# Shaping a minibinder for a TipAS domain

Target, a TipAS antibiotic-recognition domain-containing protein from Eubacteriales: MQAAHLEKRAERYLKLSRLAKETLSNLEGGNQMDKKDLFEGFDYEKMMEEQKQYEAEVKERWGNTEAYKESMTKTSKYTREDWERINEIQMKNLKDLCDLYRAKVSHDDPRVQEVVDSSRKFISDNFYECSLEALSGLGRMYVADNRFAAYYEKFAPGLASYYNNAIQYYCINKATP

Starting design, a 63-residue minibinder: MKKSFFELAYEFLESQGFDLGSIESKSSEKEVERIFFALLFLAKLFGIEDEFLKSFEKFERES

Predicted complex (target, then binder):
């Protein structure tokens, strides 16, 4: 058990190191990011360690809320493979967005709007039905909160702002068909 | 005085830049709580759950 756990940890560190080297090379050389290389850094063990750290407190404090119950109804059954598949969907949406951004496609273009629609469905499928108001707020948070913004900025400078602009356009147009 | 989860989440999210003033009164409690958990879920996927919750706990202590 200890040996298998250490082996998985070592594999994760090697994967992250390779990704970091490729990311630096892409920034310095101006290389196009390969969809596989940029989007392989999912750290399931870290996610589970943090979840274990907070799981009891989150349930104790907020377990009676409808929002907690809705989230647990969908995610309590997820296996490692389910979480990896969910991350792949998220990474595909991010890669598609990043490719469109780097190609200088306007945030109101139907292709960009399809990515936003996919992101809304991703949220709805996995935790709660995502209203236009909630989606609009998430978009603003991605720019306003340094932690979430930093996540998007590692893929391309200005990506968080571009995504927020696309989200706001989507929400306005869906509210006024 | 102790604030409800809704009140803490509302104030926290506004302090982080979320404009909650456009949400209707009855659905806004439910909607605010949903948004908090969506952010927590995204923080899990992004590997920043610890940072997110510590920020909330600091906000709670200081409010």
């Amino acid at each position: 058990m200890q040996a298998a756990h250490l082996e998985k940890r070592a594999e994760r560190y090697l994967k992250l190191s390779r990704l970091a080297k490729e990311t630096l090379s892409n920034l310095e050389g101006g290389n196009q990011m390969d969809k596989k290389d940029l989007f392989e850094g999912f750290d399931y063990e870290k996610m589970m360690e943090e979840q274990k750290q907070y799981e009891a407190e989150v349930k104790e404090r907020w377990g009676n809320t409808e929002a907690y119950k809705e989230s647990m109804t969908k995610t309590s059954k997820y296996t490692r493979e389910d979480w990896e598949r969910i991350n792949e969907i998220q990474m595909k949406n991010l890669k598609d967005l990043c490719d469109l951004y780097r190609a200088k496609v306007s945030h109101d273009d139907p292709r960009v709007q399809e990515v936003v629609d996919s992101s809304r469905k991703f949220i709805s499928d996995n935790f709660y039905e995502c209203s236009l108001e909630a989606l609009s707020g998430l978009g603003r948070m991605y720019v306003a909160d340094n932690r979430f913004a930093a996540y998007y900025e590692k893929f391309a400078p200005g990506l968080a702002s571009y995504y927020n602009n696309a989200i706001q356009y989507y929400c306005i147009n869906k509210a006024t068909p | 005085m102790k604030k409800s989860f809704f009140e803490l989440a509302y104030e926290f999210l506004e302090s982080q830049g979320f404009d909650l003033g456009s949400i209707e009164s009855k659905s806004s409690e439910k909607e605010v709580e949903r948004i908090f958990f969506a952010l927590l879920f995204l923080a899990k996927l992004f590997g920043i759950e610890d940072e997110f919750l510590k920020s909330f706990e600091k906000f709670e202590r200081e409010s």

The site is mostly helical and rich in aromatic residues. The binder's helix 3 runs past target Trp83, Phe127 and Phe148, while helix 4 meets target Tyr54, Trp62 and Arg147. Every structure here, and every gain, loss or tie, is a computed estimate rather than a measurement.

Each candidate adds mutations to the best design so far and is compared with it. Mutations always refer to the binder.

## Where helix 3 turns into helix 4

Problem: Binder Lys44 touches target Met47, Leu45 lies against target Trp83, Ile86 and Phe122, and Glu49 meets target Glu50 and Tyr54. What do K44F, L45A and E49D do?

Solution: The modelled interaction gets weaker, and no reliable pose emerges. Alanine may leave a hydrophobic pocket underfilled, though any of the three mutations could be responsible.

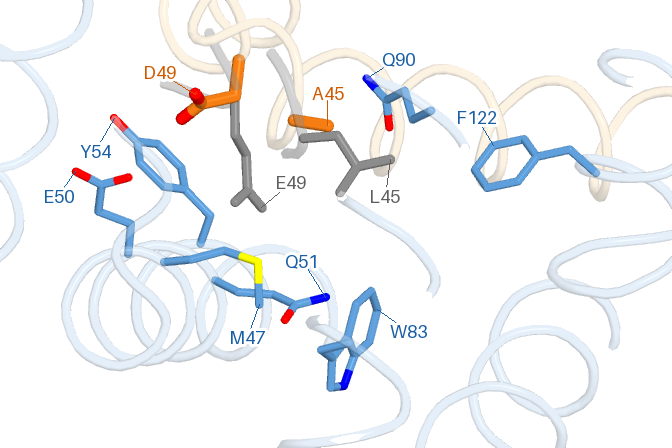
E49D and L45A near target Glu50, Tyr54, Trp83 and Phe122, with old side chains gray, new ones orange and target residues blue. Here and below, any dashes link polar atoms that lie close in one sampled model; some don't hold up in repeat predictions, and the text doesn't count them.

Problem: Binder Ala43 grazes target Phe148, and Glu60 forms a salt bridge with target Arg61. How do A43F and E60L fare?

Solution: The pair is computed to be unfavorable, with an uncertain pose. Phenylalanine may crowd its neighbors, and leucine cannot keep the salt bridge.

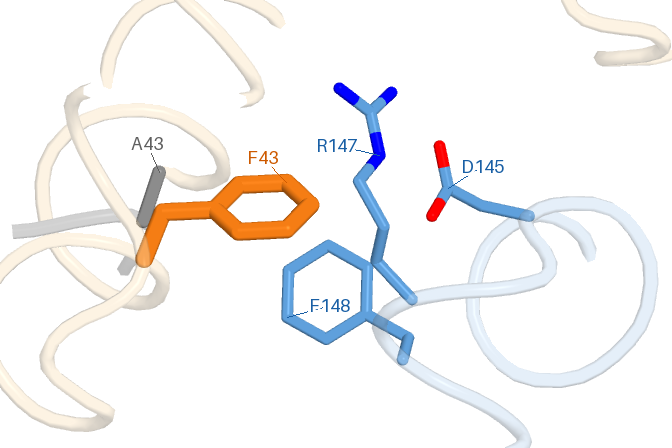
A43F beside target Asp145, Arg147 and Phe148.

Problem: What about A43H, again beside target Phe148, with E49R, replacing the acid near target Glu50?

Solution: The modelled interaction weakens, leaving no trustworthy pose. Both rings tried at position 43 accompany losses, suggesting limited room, although neither comes alone.

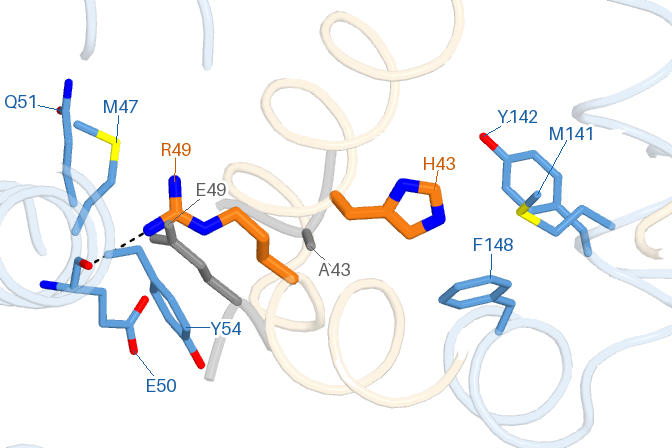
E49R and A43H among target Glu50, Tyr54, Met141 and Phe148.

## The Phe127 patch and the outer contacts

Problem: Binder Phe41 rests on target Trp83 and Phe127, and Glu49 on target Glu50 and Tyr54. What follows from F41L and E49I?

Solution: The computed effect is neutral. Leu41 touches target Thr75 and Phe127, while Ile49 keeps Tyr54. Relief from charge repulsion may offset lost contacts, including a backbone hydrogen bond to target Glu50.

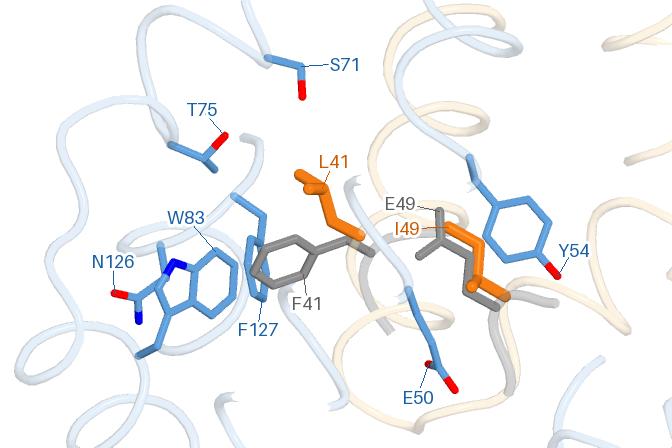
F41L and E49I with target Glu50, Tyr54, Trp83 and Phe127.

Problem: Binder Lys54 only brushes target Tyr54. Does K54S matter?

Solution: The modelled interaction holds steady. Serine is just as marginal a contact, so this position probably contributes little.

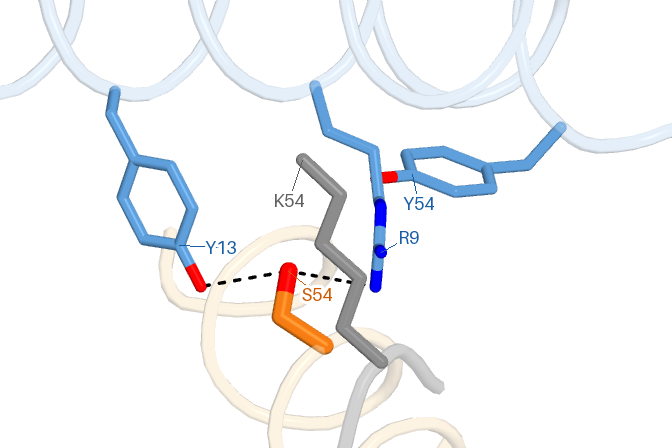
K54S with target Arg9, Tyr13 and Tyr54.

Problem: Binder Asp19 skims target Arg140, Ile23 touches target Glu133, and Phe41 meets target Trp83 and Phe127. What do D19Y, I23Y and F41M bring?

Solution: Together they are computed to be neutral. Tyr19 settles against target Arg140, Tyr23 finds no steady partner, and Met41 touches target Thr75 and Phe127. Gains and losses may cancel.

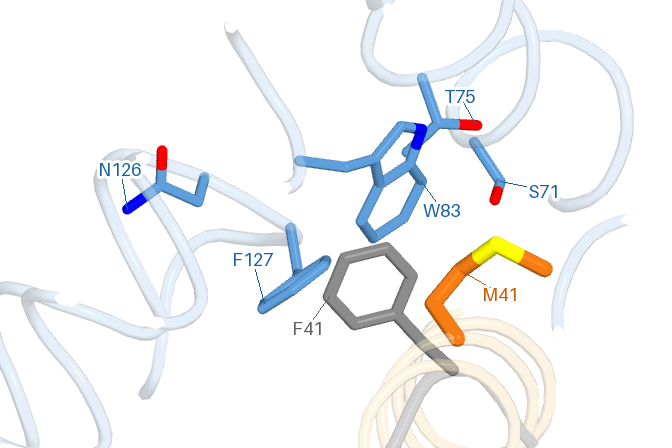
F41M among target Thr75, Trp83 and Phe127.

## Around target Phe148 and Tyr54

Problem: The starting design is still the best so far, and its Leu39 contacts target Leu138, Met141 and Phe148. What does L39V do?

Solution: This mutation is computed to be favorable and is carried forward. Val39 keeps target Met141 and Phe148 but leaves Leu138. A shorter hydrophobic side chain may seat the helix more comfortably, though the contacts alone do not explain the gain.

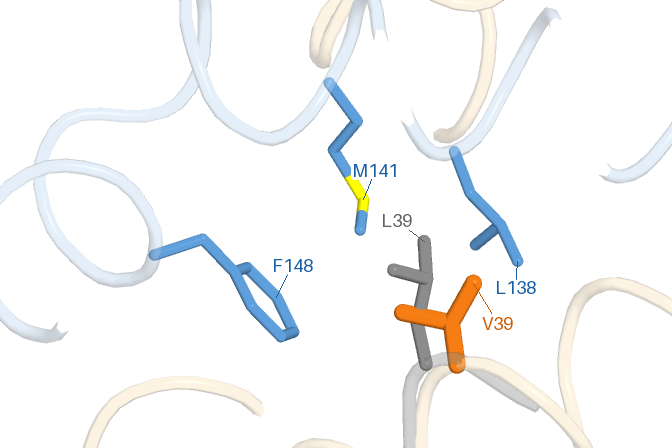
L39V facing target Leu138, Met141 and Phe148.

Problem: Binder Glu57 sits close to the target's own Glu57, acid against acid. How does E57L compare?

Solution: The modelled interaction barely changes, so the mutation is not kept. Leu57 lies against target Tyr54, Glu57 and Trp62, but binder Phe36 and Phe37 lose Trp62, perhaps cancelling the benefit.

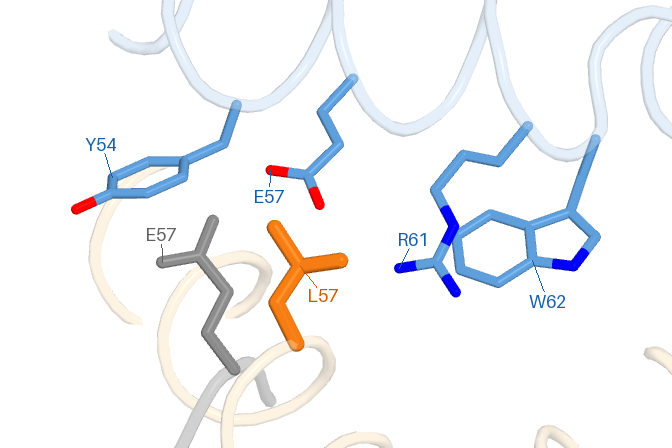
E57L near target Tyr54, Glu57, Arg61 and Trp62.

Problem: Binder Ile23 touches target Glu133, Ser25 has no steady partner, and Phe52 grazes target Arg147 and Phe148. What happens with I23G, S25H and F52Q?

Solution: The modelled interaction gets much weaker, with no dependable pose. Glycine can destabilize a helix and glutamine removes hydrophobic bulk, so the binder's own fold may suffer.

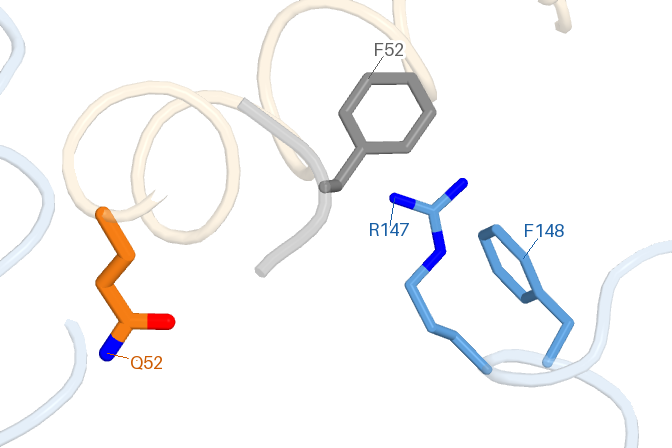
F52Q, laid onto the earlier design's pose, beside target Arg147 and Phe148.

Problem: Binder Phe5 leans on target Trp62, and Phe46 on target Gln90, Phe148, Tyr151 and Tyr152. What comes of F5L and F46K?

Solution: The modelled interaction gets stronger, and both join the best design so far. Leu5 touches target Trp62 and Thr65. Lys46 keeps the aromatic contacts and hydrogen-bonds to target Gln90, while binder Gly17 gains a backbone hydrogen bond to target Arg140. Lysine plausibly suits this spot because its carbon chain can lie along rings while its tip finds a polar partner, but the pair shares the credit.

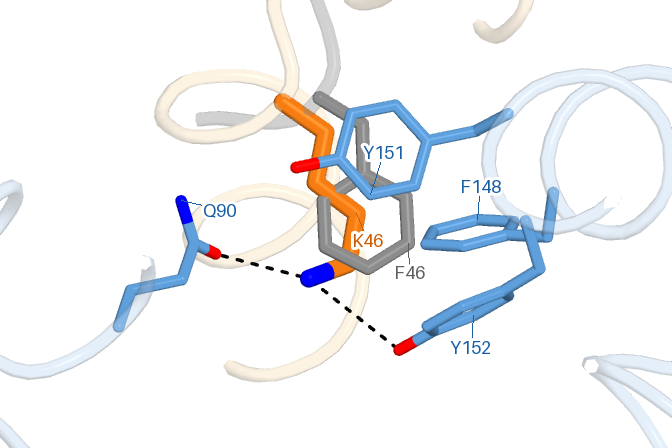
F46K among target Gln90, Phe148, Tyr151 and Tyr152.

Problem: Binder Gly17 bonds to target Arg140, Lys44 contacts target Met47, Gln51 and Trp83, and Lys46 holds target Gln90 and the nearby rings. How do G17W, K44V and K46Y fare?

Solution: They are computed to be strongly unfavorable, and the pose becomes unclear. Both lysines' hydrogen-bonding tips disappear, and tryptophan may strain a loop that needs glycine's flexibility.

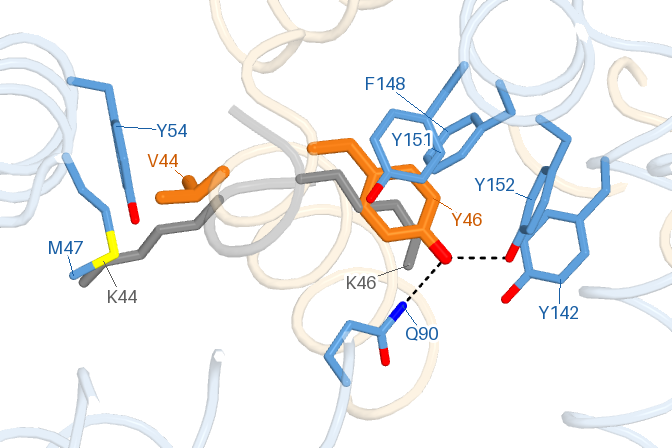
K46Y and K44V with target Met47, Gln90, Phe148 and Tyr151.

## Between target Ser71 and Phe127

Problem: Binder Phe41 now contacts target Thr75, Trp83 and Phe127. What does F41Q do?

Solution: The computed effect is neutral. Gln41 keeps target Phe127 and hydrogen-bonds to Ser71, which may compensate for reduced packing.

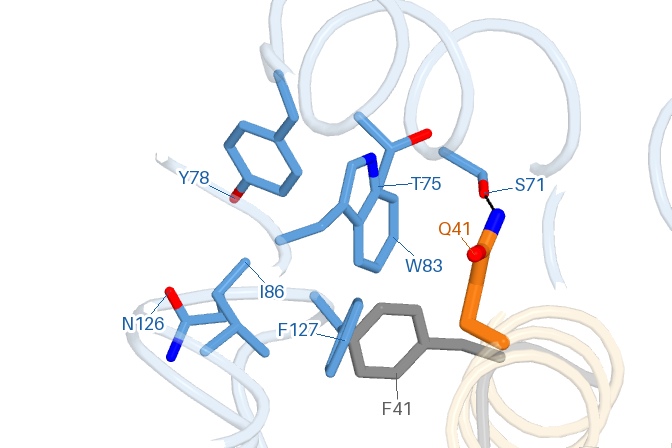
F41Q near target Ser71, Thr75, Trp83 and Phe127.

Problem: What if F41Q, in that same patch, comes with E51D, where binder Glu51 touches target Arg147?

Solution: Again the modelled interaction stays level. Gln41 bonds to target Ser71 as before, and Asp51 still reaches Arg147, so either acid seems to serve.

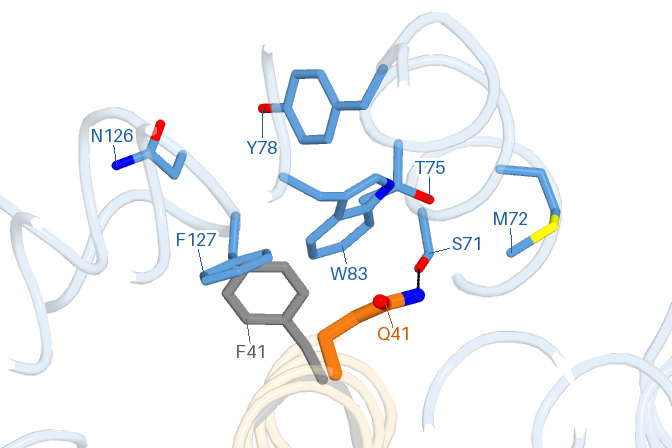
F41Q with target Ser71, Met72, Thr75 and Phe127.

Problem: Binder Phe18 covers target Ala134, Gly137, Leu138 and Met141, and Phe41 meets target Thr75, Trp83 and Phe127. What about F18Q with F41Y?

Solution: The modelled interaction becomes far weaker, without a convincing pose. Since position 41 accepts several replacements, losing Phe18's hydrophobic cover is a likely cause, though tyrosine's added hydroxyl might also clash.

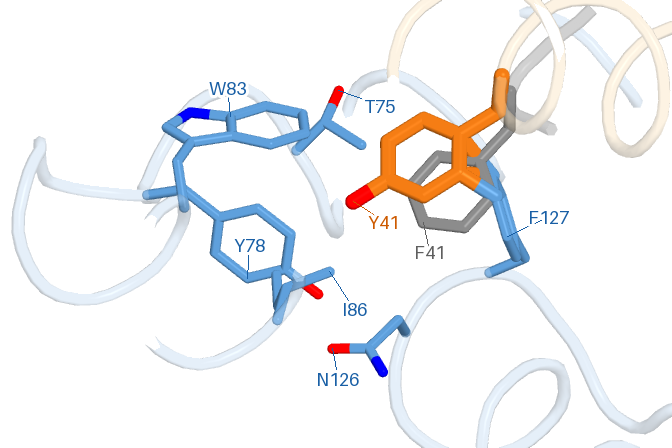
F41Y among target Thr75, Tyr78, Trp83 and Phe127.

## The Trp62 face and the middle of helix 3

Problem: Binder Leu53 touches target Tyr54, Ser55 hydrogen-bonds to target Arg147, and Glu57 faces target Glu57. What do L53I, S55A and E57L do together?

Solution: The combination is computed to be favorable, and all three are kept. Ile53 spans target Tyr54 and Val58, Leu57 contacts target Tyr54, Glu57 and Trp62, and Ala55 gives up the hydrogen bond. A more continuous hydrophobic face may help, as may alanine's preference for helices. E57L alone was neutral earlier, so it cannot simply take the credit.

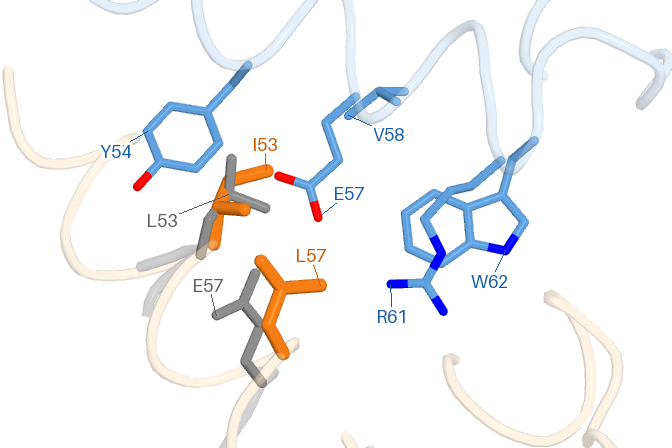
E57L and L53I against target Tyr54, Glu57, Val58 and Trp62.

Problem: Binder Arg34 pairs with target Glu70 and touches Tyr128, while Phe56 rests on target Trp62. How do R34N and F56V compare?

Solution: No real change is computed. Asn34 keeps target Tyr128 without the salt bridge, and Val56 hardly reaches Trp62. Binder Leu8 and Phe36 gain contact with that ring, perhaps filling in.

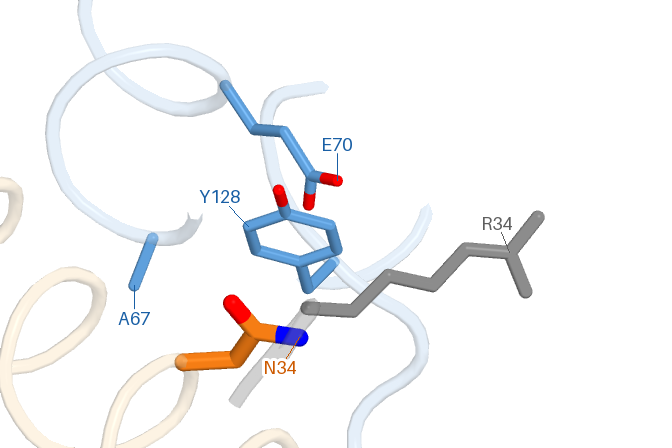
R34N near target Ala67, Glu70 and Tyr128.

Problem: Binder Phe41 touches target Thr75, Trp83, Asn126 and Phe127, while Ile53 and Leu57 cover the face around target Tyr54. What follows from F41N, I53W and L57R?

Solution: The modelled interaction gets weaker. Asn41 bonds to target Ser71, Trp53 reaches Trp62, and Arg57 forms a salt bridge with target Glu57. These gains may not repay the packing lost at target Trp83 and Phe127, although similar losses were tolerated with F41Q, leaving the cause unclear.

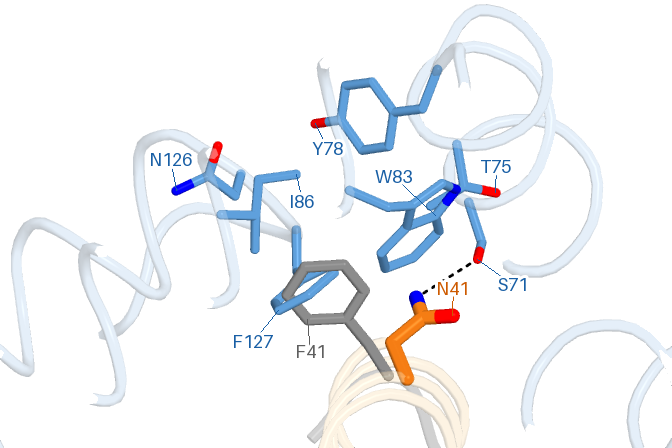
F41N with target Ser71, Trp83, Asn126 and Phe127.

Problem: Binder Ala38 sits against target Phe127. What does A38L do?

Solution: It is computed to be neutral and is not kept. Leu38 also reaches target Ile123, so there seems to be room here but little reward for filling it.

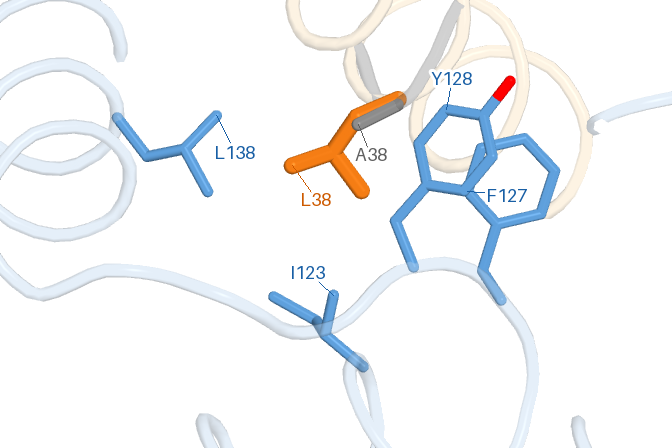
A38L among target Ile123, Phe127, Tyr128 and Leu138.

## What this target wants

The best design overall carries F5L, L39V, F46K, L53I, S55A and E57L. Its modelled interaction is far stronger than the starting design's, and its interface is confidently predicted.

Final design: MKKSLFELAYEFLESQGFDLGSIESKSSEKEVERIFFAVLFLAKLKGIEDEFIKAFLKFERES

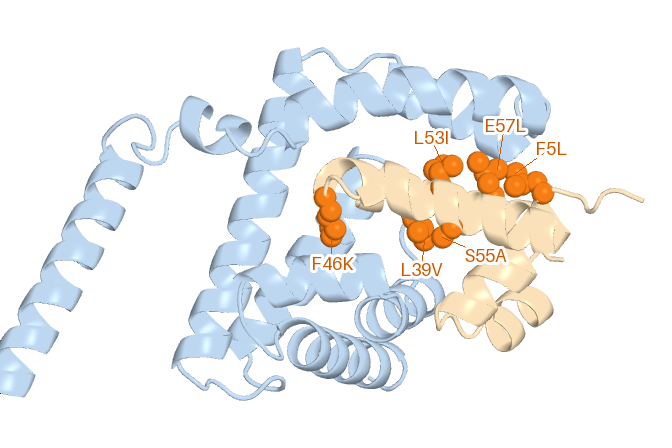
The final complex, with the target pale blue, the binder pale orange and side chains that differ from the start as orange spheres.

The predictions favor hydrophobic side chains of well-matched size. The clearest case is valine at binder position 39, against target Met141 and Phe148. In combination, they also favor Lys46 between target Gln90 and the aromatic rings, Leu5 on target Trp62, and Ile53 and Leu57 along target Tyr54, accompanied by Ala55.

Binder Phe18, Phe37 and Leu45 supply broad hydrophobic contact in the final model. Position 41 appears flexible, accepting leucine, methionine or glutamine beside target Phe127, and positions 38 and 54 also tolerate change.

The predictions argue against rings at binder position 43, polar replacements for Phe18 or Phe52, shrinking Leu45, and giving up Gly17 or Lys44. These warnings are tentative, because each comes from candidates with several mutations. An extra contact or salt bridge does not by itself ensure stronger predicted binding.